The target is a bacterial transcriptional activator domain-containing protein from Streptomyces.

Target sequence: MLSPAVHVDLHRVWESARQVIERVQPVPVDWACRVSDLSRELLPGWAEDWLILERERWDQMRVYALESLAQQCQEADQYLPALQAAVAAMNIDPIRETAHRIVIQVHIAEGNVASALKRYHNYRAFLSRELNVAPSSQMTQLVRNLTTTQL

Starting minibinder sequence: SIYFYGPDSWVRYIGNYTIVVYKKDGYWYLKLLDKNGNIIKEAKVKKPEELEKEILEFKKRAVIEWYKQ

Backbone model:
């Protein structure tokens, strides 16, 4: 089915994902390499029937690992790594709210209110266009505090 | 090491909704279940491109149902 070299590469990326999800160590110094590895699609360009579900499993694993990495970076006040990991997760599953919320929270922590609101409104517009739904109450409350300032 | 489940089945959770996909007798079956196990949506397809389309539609439907609770 898969060549031995491809099987070894896939196993290495899965192990890297496991280490991130399980928080084997504090924010890894090689976070950029992990984001790069987790941003890769499974066997791009192959048209095999069995890959449809394997790609779904691959993408689900990648999103969880990238979100875990983003959350760990945010907790350590490492905002650039947090943003890059969260954006990578958003690119894989743009409907899923978690990564969008992490980006908004990082912008808030940096004092970038305009960027936080822009991310929220872009996500809200995307959900409205694609699914005709609004973001969760948790997401709405996160940004409501930013917009209720009185002079 | 990370263990792959068999190539003929897949389960995903979105909130308290569950998407189940499995292959049986040359067909792919998809079900969207609520938290009580009631079937909200189901489909049966044969072609791979139909399966890809249905997986996306089932994900969208699960998100819609979850956000409207």
């Amino acid at each position: 089915m898969l060549s031995p070299a491809v099987h070894v590469d896939l196993h290495r990326v899965w192990e890297s994902a496991r280490q991130v999800i399980e928080r084997v160590q504090p924010v890894p110094v090689d976070w950029a390499c992990r984001v790069s590895d987790l941003s890769r699609e499974l066997l791009p360009g192959w048209a095999e029937d069995w890959l449809i579900l394997e790609r779904e499993r691959w993408d689900q694993m990648r999103v969880y690992a990238l979100e875990s990495l983003a959350q760990q970076c945010q907790e350590a006040d490492q905002y650039l790594p947090a943003l890059q990991a969260a954006v990578a997760a958003m690119n894989i599953d743009p409907i899923r709210e978690t990564a969008h919320r992490i980006v908004i929270q990082v912008h808030i922590a940096e004092g970038n209110v305009a960027s936080a609101l822009k991310r929220y409104h872009n996500y809200r517009a995307f959900l409205s266009r694609e699914l005709n739904v609004a973001p969760s109450s948790q997401m709405t409350q996160l940004v409501r505090n930013l917009t209720t300032t009185q002079l | 090491s990370i263990y792959f489940y068999g190539p003929d089945s897949w389960v995903r959770y979105i909130g308290n909704y569950t998407i189940v996909v499995y292959k049986k007798d040359g067909y792919w079956y998809l079900k969207l279940l609520d938290k009580n196990g009631n079937i909200i949506k189901e489909a049966k397809v044969k072609k791979p491109e139909e399966l890809e389309k249905e997986i996306l539609e089932f994900k969208k439907r699960a998100v819609i149902e979850w956000y409207k609770q």

However plausible they look, the structures and binding effects described here are computed, and none has been measured.

The first mutant of the starting design, which serves as the baseline, is Y5F. Binder Tyr5 lies in a loop without steady target contact. The predicted effect is neutral. Phe5 is equally uninvolved, so the hydroxyl seems dispensable, although binder Gly6 loses its backbone hydrogen bond to target Arg57.

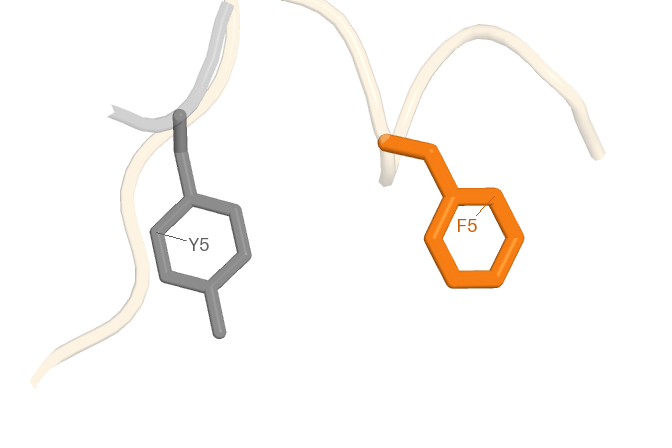
Y5F, with no target residue in range; close-ups show old side chains gray, new ones orange and target residues blue. Only one of the repeated predictions is pictured each time, with dashes for its possible hydrogen bonds; the text follows the consensus of the predictions, so the two can differ.

P48Y/E52Y alters the binder's helix, where Pro48 rests against target Asp49 and Glu52 against target Ile52. Here the predicted effect is negative, and the model cannot place the binder reliably. The aromatic rings may be too bulky, though neither can be blamed individually.

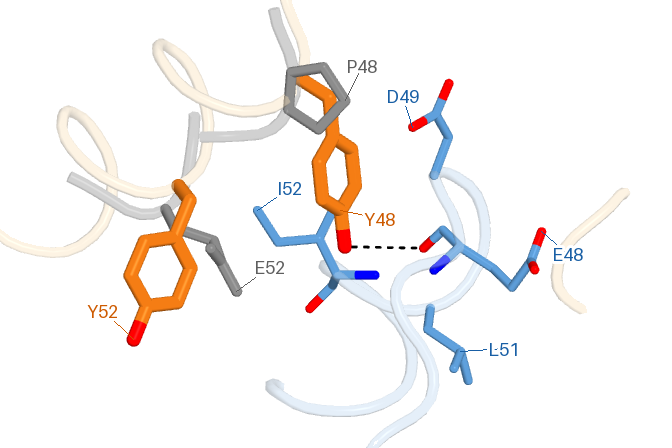
P48Y/E52Y beside target Glu48, Asp49, Leu51 and Ile52.

I2V shortens a binder loop residue that has no lasting contact. The predicted effect is negligible, and Val2 also stays clear of the target.

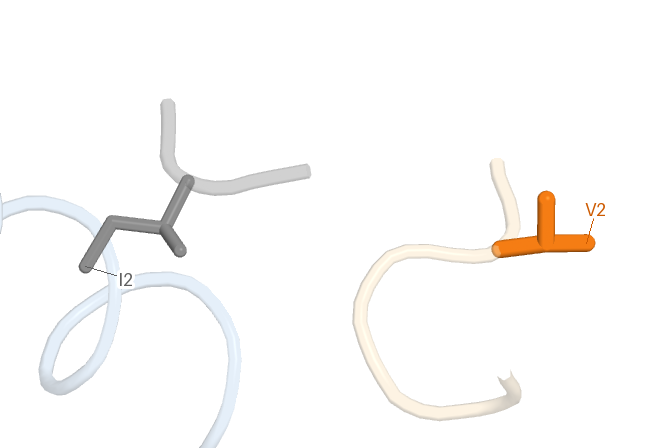
I2V, with no target residue in range.

I55Y replaces a binder helix residue lying against target Glu56. The result is a strongly negative predicted effect, with no dependable binding arrangement. A tyrosine ring probably overfills the space that isoleucine occupies.

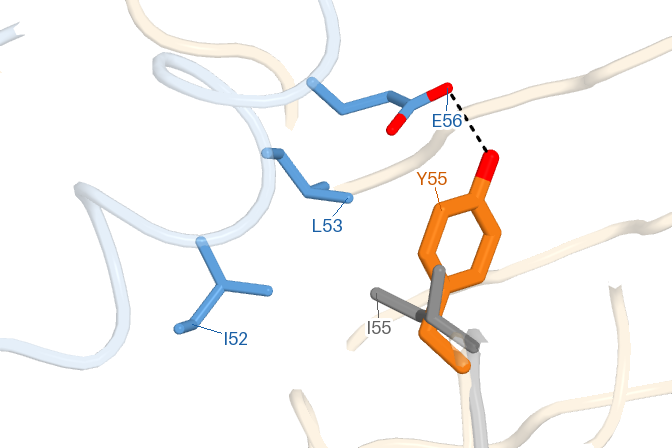
I55Y near target Ile52, Leu53 and Glu56.

I2L changes the branching of the binder's unengaged Ile2. Its predicted effect is neutral, as suits a leucine that likewise finds no partner.

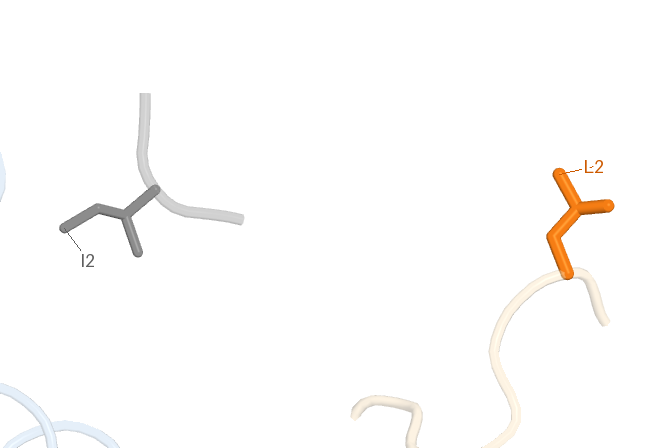
I2L, with no target residue in range.

I2L/D8L adds a replacement of binder loop residue Asp8, which grazes target Leu53. The predicted effect is again neutral. The binder shifts, bringing Leu2 to target Leu10 and Leu8 to target Leu53, Glu56 and Arg57. New hydrogen bonds form, but binder Trp10 leaves Leu53 and binder Arg12 loses its salt bridge to target Asp93, so gains and losses may cancel.

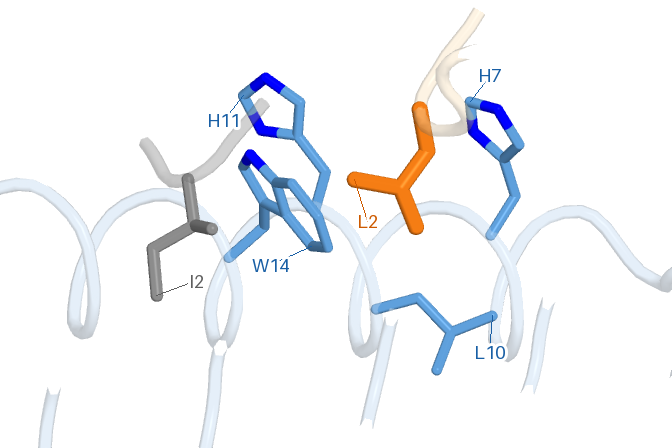
I2L near target His7, Leu10, His11 and Trp14.

In K59R/V63T, both sites are on the binder's helix: Lys59 pairs with target Glu56, and Val63 meets target Ile95 and Leu131. The predicted effect is negligible. Arg59 pairs with target Asp93 instead, apparently an even trade, while threonine, shaped like valine, keeps the same neighbors.

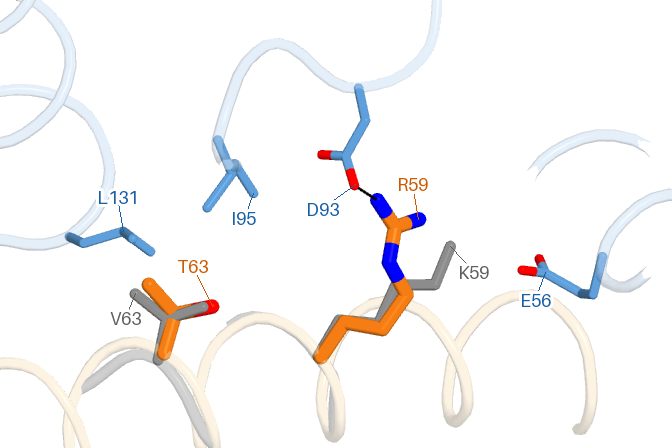
K59R/V63T with target Glu56, Asp93, Ile95 and Leu131.

L51M/V63I changes Val63 together with Leu51, a binder helix residue touching target Ile52. This pair has a negative predicted effect. Met51 also reaches target Leu53 and Ile63 keeps valine's partners, but binder Ile64 loses target Val133, and binder Tyr67 loses target Glu97 and Leu127. Added bulk may lever the helix end away, though either replacement could be responsible.

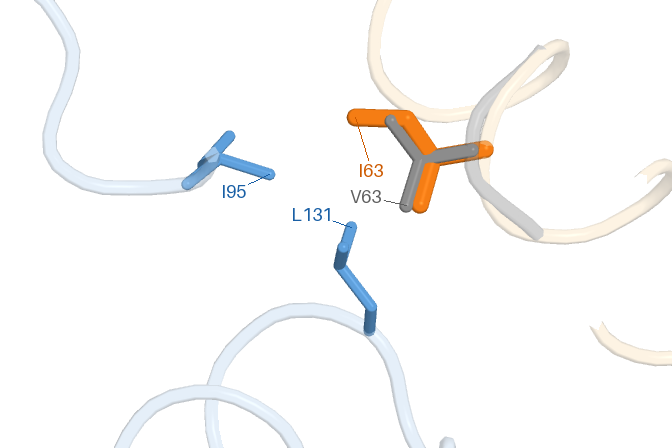
V63I against target Ile95 and Leu131.

K68S trims a residue at the end of the binder's helix that only brushes target Val133. The predicted effect is neutral. Serine is just as peripheral, suggesting that the charge contributes little.

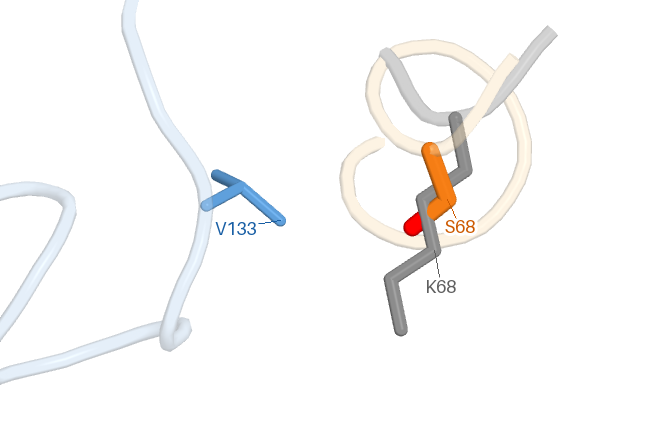
K68S beside target Val133.

S1M/E52S combines the binder's free terminal Ser1 with Glu52, the neighbor of target Ile52. Overall, the predicted effect is neutral. Met1 skims target Tyr64, Ser52 retains only a faint touch on Ile52, and binder Phe4 meets target Arg57. The glutamate appears nonessential, unless these gains mask its loss.

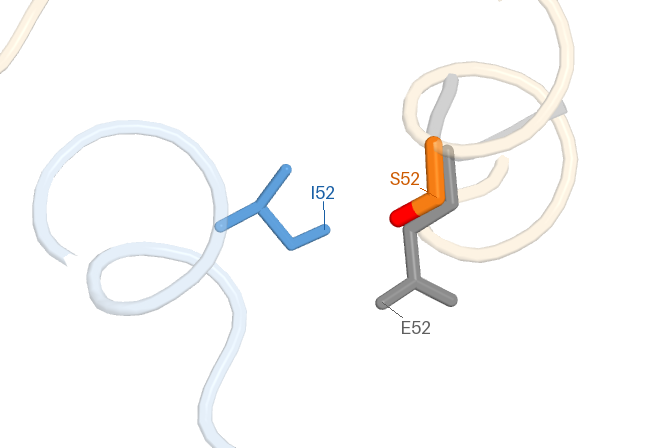
E52S beside target Ile52.

P48L alone replaces the binder proline next to target Asp49. The predicted effect is negative, even though Leu48 keeps Asp49 and adds target Ile52. The contacts do not explain this; proline's compact, rigid ring may suit the start of the helix.

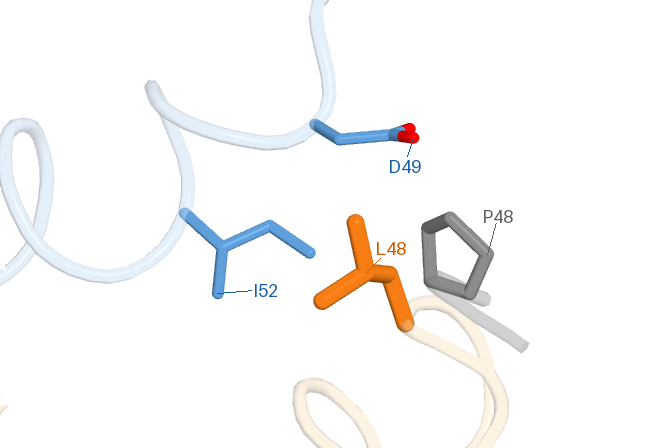
P48L with target Asp49 and Ile52.

I2F/D8H/Y67F changes the binder's unengaged Ile2, marginal Asp8 and helical Tyr67. That tyrosine hydrogen-bonds to target Glu97 and Tyr123 and nestles among target Leu127, Val133, Ala134 and Pro135. A strongly negative predicted effect follows, and the binder's placement becomes uncertain. Keeping the ring without its hydroxyl might leave polar partners covered but unsatisfied, though the loop replacements could equally be at fault.

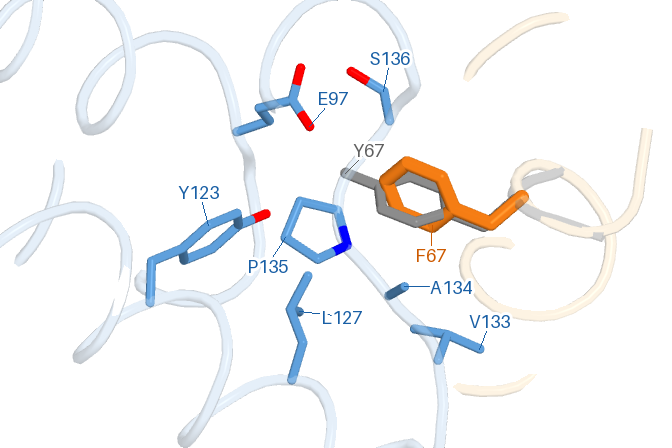
Y67F, overlaid on the baseline pose, among target Glu97, Tyr123, Leu127 and Val133 to Ser136.

V63A/Y67I replaces that same tyrosine and the binder valine facing target Ile95 and Leu131. The predicted effect is positive, and this mutant becomes the baseline. Ala63 hardly reaches its neighbors, Ile67 keeps only target Leu127, and binder Trp66 now leans on target Glu97. Smaller side chains may let the helix settle more comfortably. The credit belongs to the pair, which shows that Tyr67's hydrogen bonds are not indispensable.

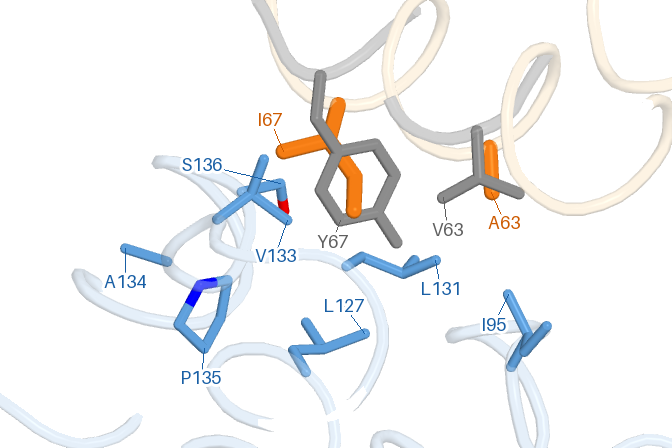
V63A/Y67I near target Ile95, Leu127, Leu131 and Val133 to Ser136.

W10F alters the binder's first strand, where Trp10 covers target Leu53 and Glu56 and hydrogen-bonds to target Gln60. It has a positive predicted effect and is carried forward. Phe10 retains only Glu56, and binder Tyr13 gains hydrogen bonds to target Asp93 and Arg96. Meanwhile, binder Ser9 releases target Arg57, and binder Arg12 releases Gln60 and Asp93. The smaller ring plausibly allows the strand to reseat.

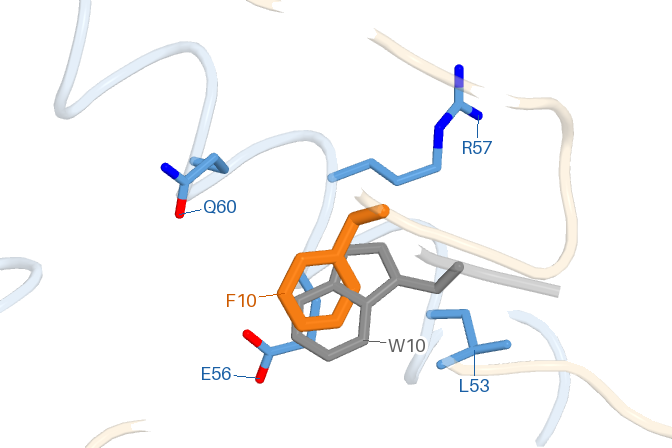
W10F with target Leu53, Glu56, Arg57 and Gln60.

R12P/K60P involves both strand and helix. Binder Arg12 makes a backbone hydrogen bond to target Tyr64, while binder Lys60 pairs with target Glu130 and lies along target Leu131. The predicted effect is strongly negative, leaving no trustworthy model of the complex. Proline lacks a backbone NH and could distort either element, besides removing the positive charges.

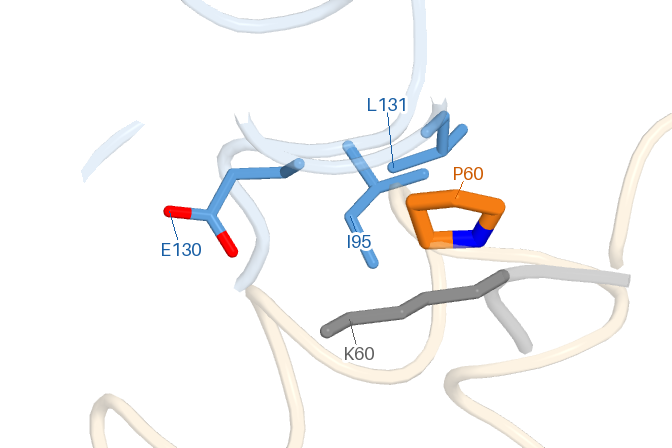
K60P, overlaid on the baseline pose, near target Ile95, Glu130 and Leu131.

I2P/F10L/K59R replaces binder Ile2, which now touches target Tyr64, along with Phe10 and Lys59, both in contact with target Glu56. Together they have a positive predicted effect and form the new baseline. Pro2 lies free, Leu10 fits against target Leu53, Glu56 and Arg57, and Arg59 pairs with target Asp93. Binder Tyr13 gives up Asp93, but Arg12 forms a salt bridge to Glu56, and Ser9 and Val11 make backbone hydrogen bonds to target Arg57 and Gln60. Leucine may let the strand lie closer, although no mutant isolates its contribution.

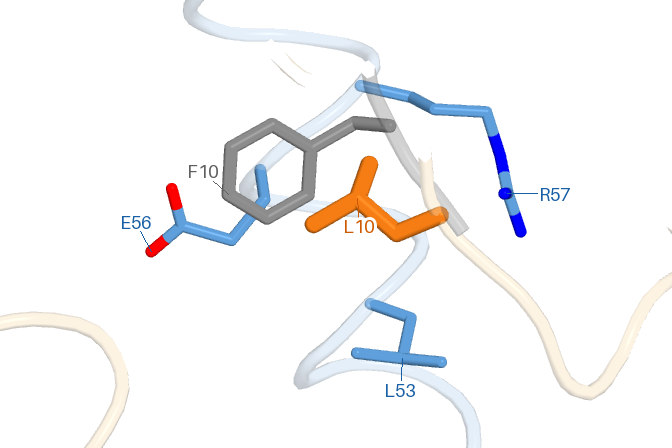
F10L with target Leu53, Glu56 and Arg57.

D8Y enlarges the binder loop residue at the fringe of target Leu53. Its predicted effect is negative. Tyr8 merely grazes target Arg57, binder Ser9 loses its hydrogen bond there, and binder Leu10 leaves Leu53 and Glu56. The ring seems to displace the strand, at a cost that new contacts from binder Val11 and Tyr13 do not repay.

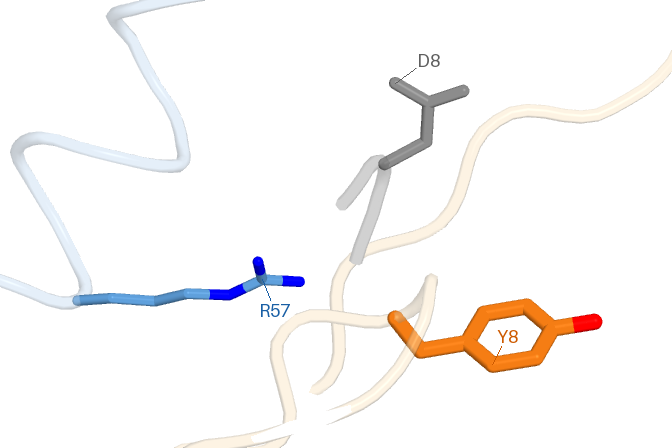
D8Y beside target Arg57.

Y13M/R59H/A63M changes binder Tyr13, with its backbone hydrogen bond to target Gln60; Arg59, paired with target Asp93; and Ala63, just within reach of target Ile95 and Leu131. The predicted effect is strongly negative, and no reliable docking emerges. Histidine, shorter and mostly uncharged, probably forfeits the salt bridge, and methionine may crowd position 63, but the causes cannot be separated.

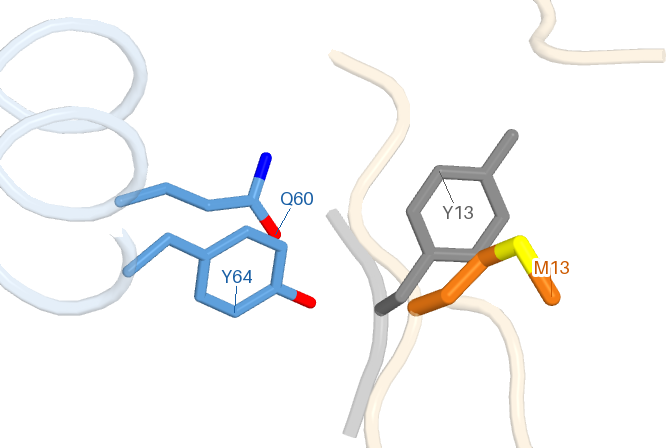
Y13M, overlaid on the baseline pose, near target Gln60 and Tyr64.

The best design overall thus carries I2P/F10L/K59R on top of the earlier replacements, differing from the start by I2P/W10L/K59R/V63A/Y67I. It is predicted to bind far better, through a confidently modelled interface.

Final sequence: SPYFYGPDSLVRYIGNYTIVVYKKDGYWYLKLLDKNGNIIKEAKVKKPEELEKEILEFRKRAAIEWIKQ

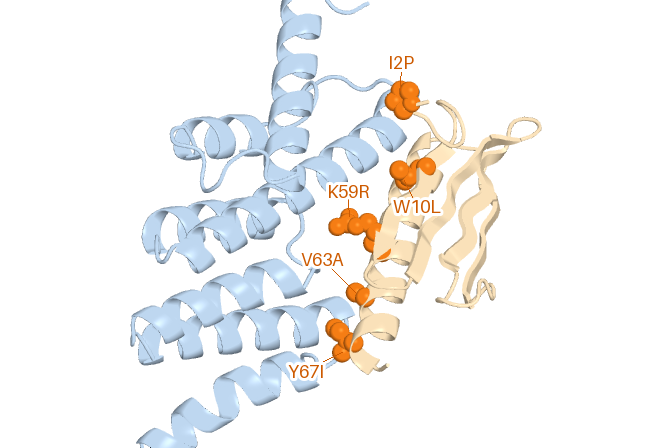
The final complex, with the target pale blue, the binder pale orange and the side chains that differ from the start as orange spheres.

The predictions favor a binder whose strand and helix both sit snugly on this target. On the strand, binder Ser9, Val11 and Tyr13 make backbone hydrogen bonds to target Arg57 and Gln60, and position 10 does best with a hydrophobic side chain smaller than tryptophan against target Leu53. Positive charges at binder positions 12 and 59 complement target Glu56 and Asp93.

Binder Val21, Pro48, Leu51, Glu52 and Ile55 cover the target's stretch from Asp49 to Glu56, with compact side chains preferred at 48 and 55. Further along, binder Lys60, Ile64 and Ile67 meet target Leu131, Val133 and Leu127, and Trp66 rests on target Glu97. Here the favored combination is a small residue at 63 and an aliphatic one at 67. Binder positions 1, 2, 5 and 68 appear comparatively tolerant.

The predictions disfavor tyrosine at 8 or 55, larger residues at 48 and, on the evidence of combined replacements only, extra bulk at 63 and prolines at 12 and 60. Additional contacts alone are a poor guide, since several of the predicted gains come with smaller side chains.